# Tuning a minibinder against a Coprococcus zinc finger protein

The starting design is a 91-residue minibinder that rests two helices against a treble clef zinc finger domain-containing protein from Coprococcus. Every structure and binding change described here is a computational prediction, not an experimental observation.

The target sequence: MPINCCPTCHGNYPARIIDVINGEADCPYCSGRKALPGKISFAALHPDLMEDWDFIANYCLVNPDEILDTYSQKVWWNCKRSSEHKYPLSPADKVFYQKRHRESCPYCKGRRRKKKFF

The starting binder: MSNREIARSLVLSVARGVSPREFVRAVRRGRLPYPGSSEDAVAALRRGRDVRRRKRLVAEALMMAAREGMSSREAYEIVRLIFQVHARAAQ

From the binder's fourth helix, K55 lies against target Y59 and C60, V58 against Y59, and L62 against I56. From its fifth helix, Y76 meets target F55, V79 meets F55 and Y59, I82 meets Y59, and F83 spans Y59 and N63. This patch of the target is largely helical and hydrophobic, with a loop carrying V62, N63 and P64 beside it.

All mutations are in the binder. Each candidate is made from, and compared with, the best design so far, called the parent.

1. What is the verdict on F83T, which puts a small threonine in place of the ring lying against target Y59 and N63? Strongly detrimental, by prediction. No reliable bound arrangement emerges, perhaps because threonine is too short to cover the same surface. The starting design remains the parent.

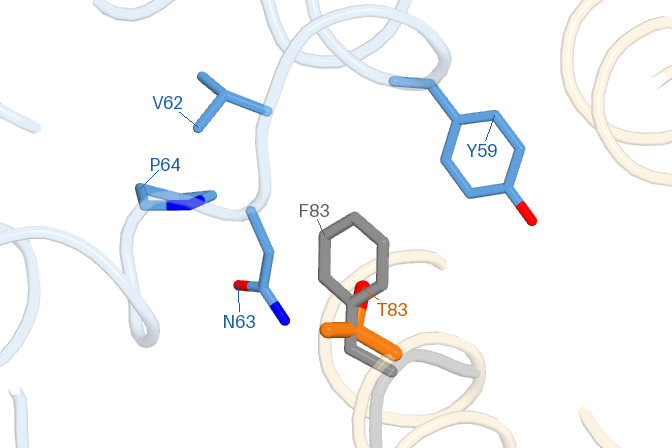
F83T is overlaid on the parent's pose near target Y59, V62, N63 and P64, with the old side chain gray, the new one orange and target residues blue. In every panel, a dashed line is a polar contact in that particular model; the description keeps to bonds found in a majority of the models.

2. Binder A59 grazes target I56, Y59 and C60, while F83 leans on Y59 and N63. Do we keep or toss A59L+F83W, which enlarges both? Toss, as predicted binding worsens. The binder has no convincing placement. Crowding is plausible, but either mutation could be responsible.

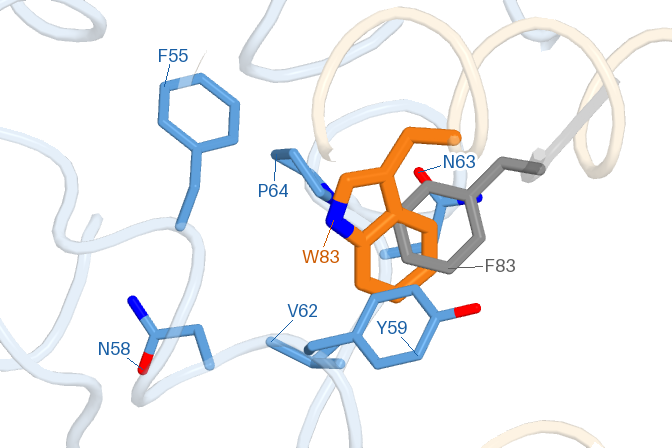
F83W is shown with target F55, N58, Y59, V62, N63 and P64.

3. Binder H86 only brushes target Y59. Does H86E enhance binding? Yes, predicted binding improves greatly. E86 forms a hydrogen bond with Y59, a likely source of the gain, since a carboxylate is a good acceptor for a tyrosine hydroxyl. Elsewhere, binder F83 gains contact with target P64, and binder V79 loses its packing against Y59. This candidate becomes the parent.

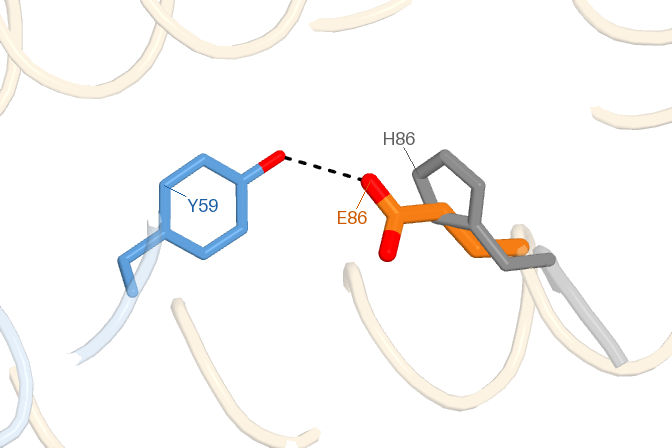
H86E is shown beside target Y59.

4. Binder R80, on the fifth helix, has no lasting contact with the target. Is binding tighter or looser after R80N? Neither, really, in the prediction. The smaller, neutral N80 skims target F55, binder R54 gains a hydrogen bond to target Y59, and F83 loses target P64. These shifts may offset one another, and the parent stays.

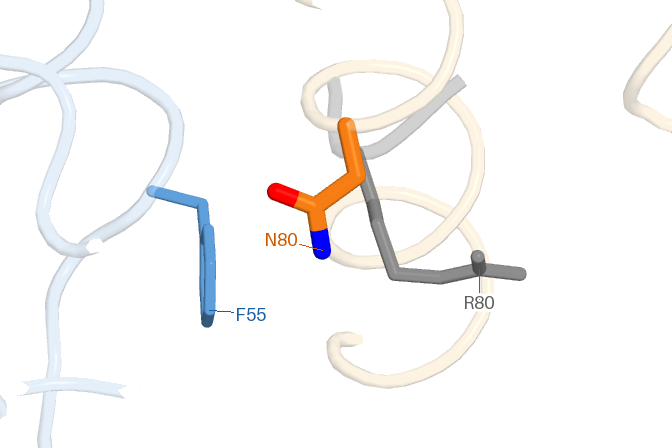
R80N is shown beside target F55.

5. Binder L62 nestles against target I56. Does L62Y affect binding? It seems to: predicted binding weakens sharply, and no dependable complex forms. Leucine and isoleucine make a compact hydrophobic pair, and a longer, rigid tyrosine may not fit the same space. L62 is retained.

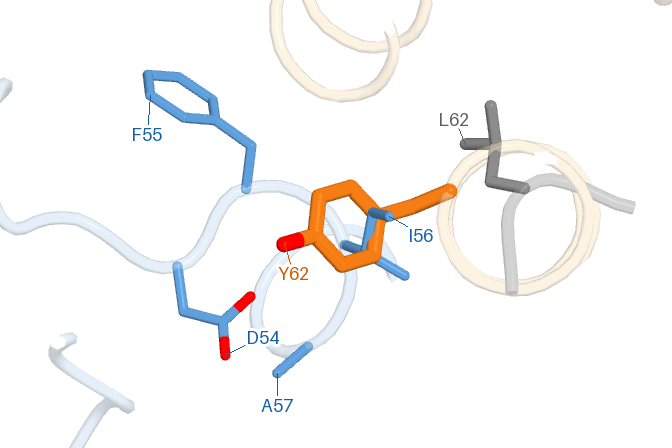
L62Y is overlaid on the parent's pose near target D54, F55, I56 and A57.

6. Binder E86 is hydrogen-bonded to target Y59. Does the binder attach better after E86W? No, it is expected to attach far less well, and its position becomes uncertain. Tryptophan adds bulk and cannot accept a hydrogen bond as glutamate does, which probably explains the loss. E86 stays.

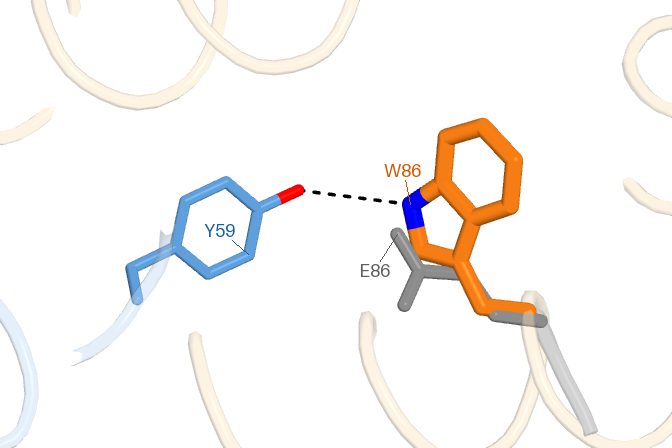
E86W is shown beside target Y59.

7. Binder K55 lies along target Y59 and C60, and M70, in a binder loop, just reaches target I56. What is the verdict on K55W+M70D? Highly detrimental to computed binding, with no trustworthy docked structure. A bulky ring at 55 or a new charge near the greasy I56 could each do harm. Neither mutation is kept.

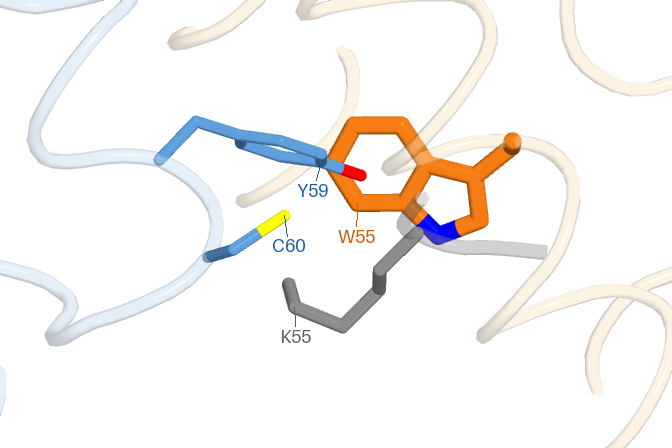
K55W is overlaid on the parent's pose near target Y59 and C60.

8. K55D+E86D shortens both the lysine resting on target Y59 and C60 and the glutamate bonded to Y59. Keep or toss? Toss, because modelled binding is much worse and the binder finds no clear seat. Aspartate at 55 reverses the charge and removes most of lysine's hydrocarbon stem, while at 86 it may fall short of the hydroxyl. The two effects cannot be separated here.

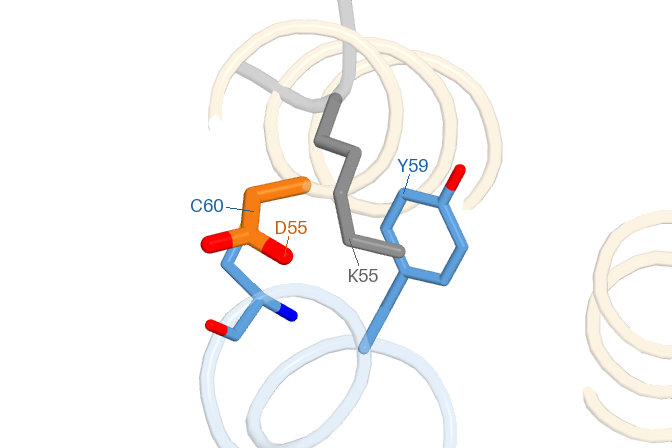
K55D is overlaid on the parent's pose near target Y59 and C60.

9. Binder K55 and A59 both face target Y59 and C60, the alanine only lightly, and A59 also grazes I56. Does the more hydrophobic K55M+A59I enhance binding? No, it greatly reduces predicted binding, leaving no reliable contacts to inspect. Branched isoleucine may overfill the alanine's space, though losing the lysine could also matter. The parent stands.

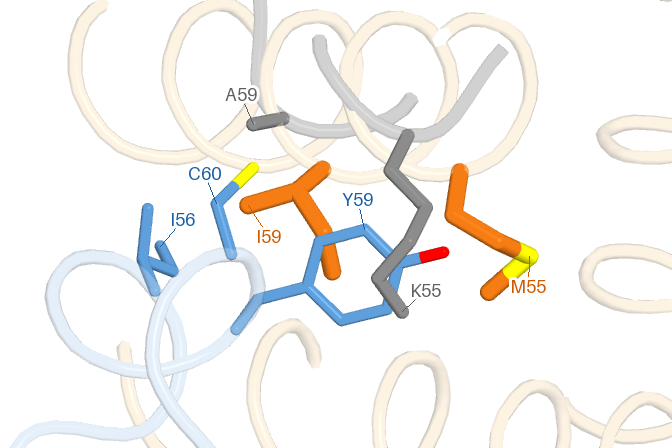
K55M+A59I is overlaid on the parent's pose near target I56, Y59 and C60.

10. Is binding tighter or looser after K55M+L62V, which replaces the lysine on target Y59 and C60 and the leucine on target I56? Much looser, by prediction, with no well-defined complex. Valine may be too short to reach I56. However, K55M is shared with the previous candidate and remains a suspect too. Both mutations are dropped.

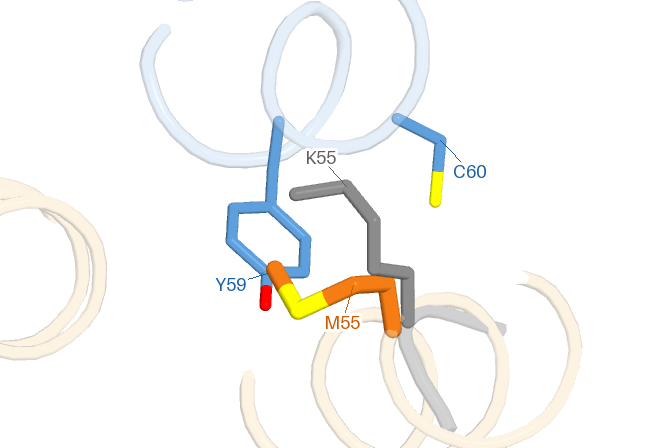
K55M is overlaid on the parent's pose near target Y59 and C60.

11. Binder A59 sits lightly by target I56, Y59 and C60, and F83 covers Y59, N63 and P64. Does A59V+F83R affect binding? It seems to: computed binding weakens severely, and the binder cannot be placed with confidence. Every candidate so far that enlarges A59 has fared badly, which suggests a tight space, although each carries a second mutation. The parent is unchanged.

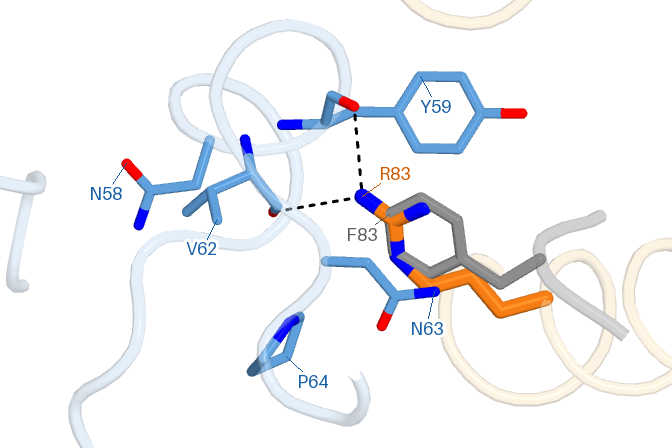
F83R is shown with target N58, Y59, V62, N63 and P64.

12. L62F offers target I56 a phenyl ring in place of leucine. Does the binder attach better? No, it is predicted to attach far less well, without a settled binding position. Phenylalanine fails as tyrosine does, so the trouble is probably the ring's size and shape more than a hydroxyl. Leucine stays.

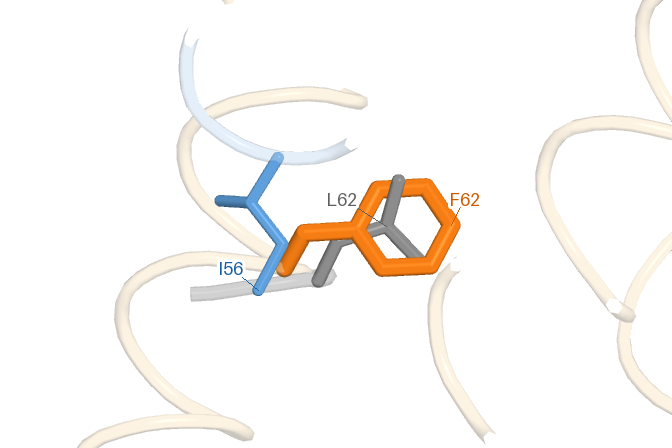
L62F is shown beside target I56.

13. Binder M63 makes glancing contact with target I56, while F83 rests on Y59, N63 and P64. What is the verdict on M63W+F83Y? Neutral for predicted binding. W63 still only brushes I56, and Y83 keeps the ring's contacts while adding a hydrogen bond to the backbone of target V62. Binder R54 gains a hydrogen bond to Y59, but K55 loses target C60. Gains and losses may balance, and the pair is not carried forward.

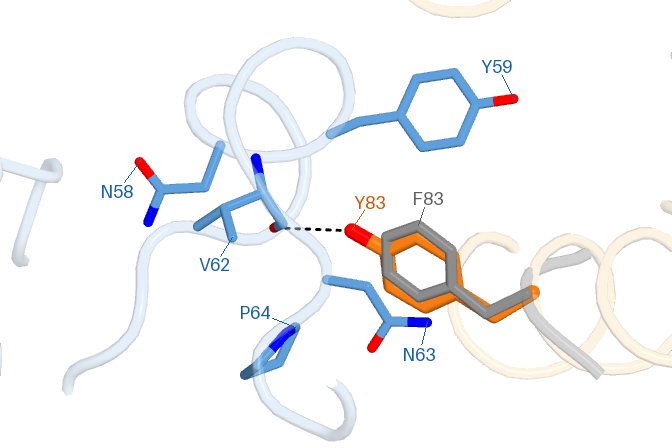
F83Y is shown with target N58, Y59, V62, N63 and P64.

14. Y76R+F83R swaps two rings for arginines, the first at target F55 and the second at Y59, N63 and P64. Keep or toss? Keep, as predicted binding improves, making this the new parent. R76 still lies against F55. R83 contacts Y59 and N63 and hydrogen-bonds to the backbone of target Y59 and V62, while binder K55 loses C60. Arginine can pack with its stem and donate hydrogen bonds to backbone carbonyls with its tip, which may suit the place where the target's helix turns into a loop. Neither mutation can claim the gain alone, but A59V now looks the likelier culprit in candidate 11.

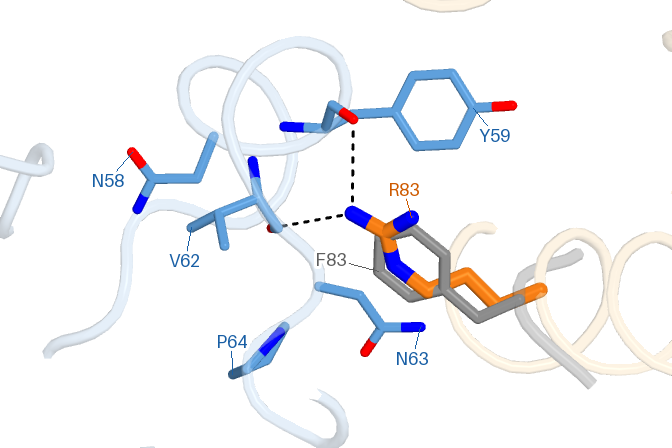
F83R is shown with target N58, Y59, V62, N63 and P64.

15. Binder R76 rests on target F55. Does returning to a ring with R76F enhance binding? No, it reduces predicted binding by a wide margin. F76 still contacts F55, so packing does not explain the drop. One possibility is that arginine's positive charge complements nearby target E51. R76 stays.

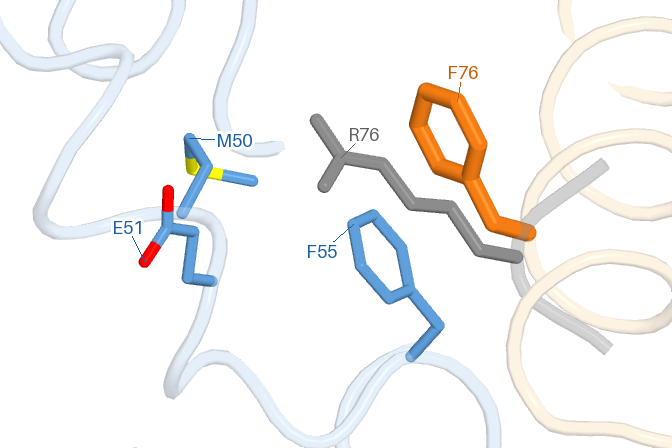
R76F is shown with target M50, E51 and F55.

16. Is binding tighter or looser after R76W, which replaces the same arginine at target F55 with a larger ring? Far looser, as computed. W76 also keeps the F55 contact, suggesting again that this parent benefits from arginine's charge or flexibility more than from aromatic surface. The mutation is discarded.

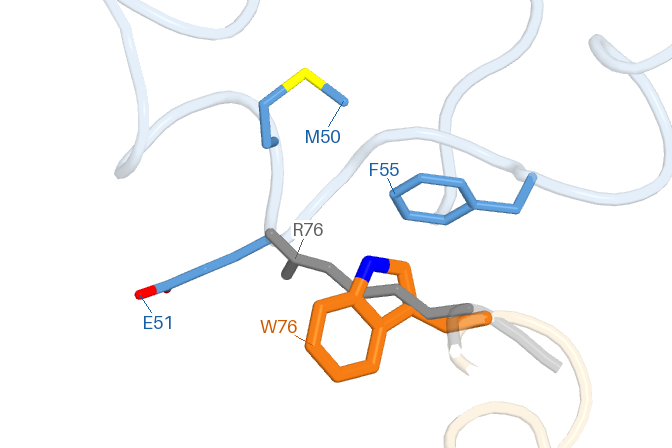
R76W is shown with target M50, E51 and F55.

17. Binder R80 still has no stable partner on the target. Does R80N affect binding in the current parent? It seems to: predicted binding improves, and this candidate becomes the parent. N80 only grazes target F55, as in candidate 4, so that contact does not explain the difference. With arginines now about a helical turn away on either side, at 76 and 83, removing the middle charge may ease repulsion.

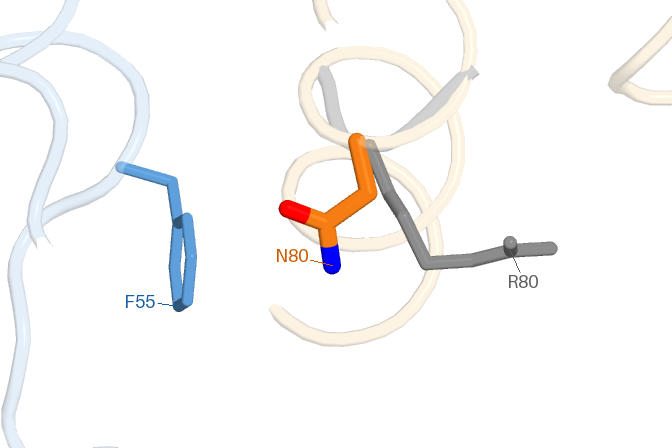
R80N is shown beside target F55.

18. L62H puts a polar ring where leucine meets target I56. Does the binder attach better than before? No, it is expected to attach much less well, and no credible bound structure results. Histidine probably matches I56 poorly in both shape and polarity, so L62 remains.

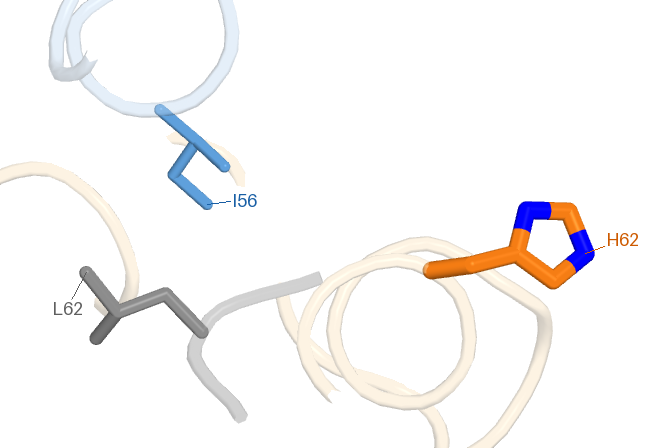
L62H is overlaid on the parent's pose near target I56.

19. Binder A59 lightly touches target I56, Y59 and C60. What is the verdict on A59S? Neutral, according to the prediction. S59 makes the same faint contacts, consistent with a site that accepts a small side chain but has little use for a hydroxyl. The parent keeps its alanine.

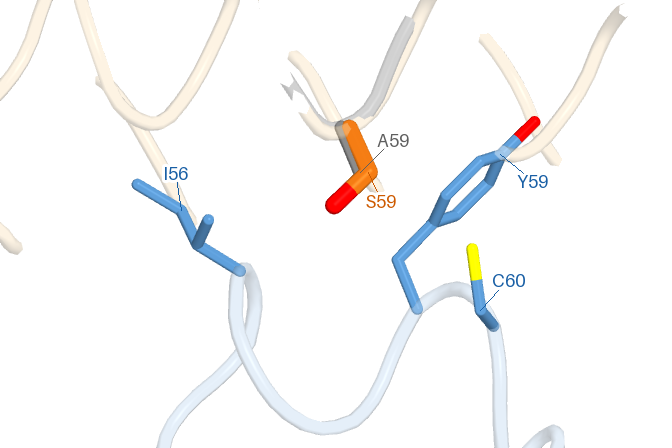
A59S is shown with target I56, Y59 and C60.

The best design overall is candidate 17, which carries Y76R+R80N+F83R+H86E and is predicted to bind far better than the starting design.

Its sequence: MSNREIARSLVLSVARGVSPREFVRAVRRGRLPYPGSSEDAVAALRRGRDVRRRKRLVAEALMMAAREGMSSREAREIVNLIRQVEARAAQ

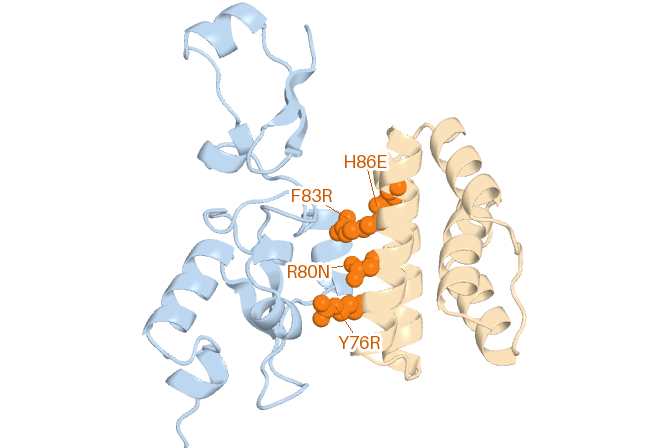
The whole final complex is shown with the target pale blue, the binder pale orange and the side chains that differ from the start as orange spheres.

What does this target want from a binder? The predictions favor close hydrophobic packing on its F55, I56 and Y59, with polar contacts around the edge. In the confidently modelled final complex, binder L62, M63 and A75 cover I56, while R76 and V79 cover F55. Target Y59 is the hub: binder K55, V58, I82, R83 and E86 pack around it, and R54 and E86 hydrogen-bond to it.

At the edge, the favored binder residues are glutamate at 86 for that bond, arginine at 83 to reach the backbone of target Y59 and V62, and arginine at 76, which forms a salt bridge with target E51 in the final complex. Once both arginines are present, neutral asparagine is preferred to another arginine at 80.

On the fourth helix, the predictions favor leucine at 62 and, less certainly because the unfavorable mutations come in pairs, lysine at 55 and a small residue at 59. They argue against rings at 62, phenylalanine or tryptophan in place of R76, a short threonine at 83 and tryptophan at 86.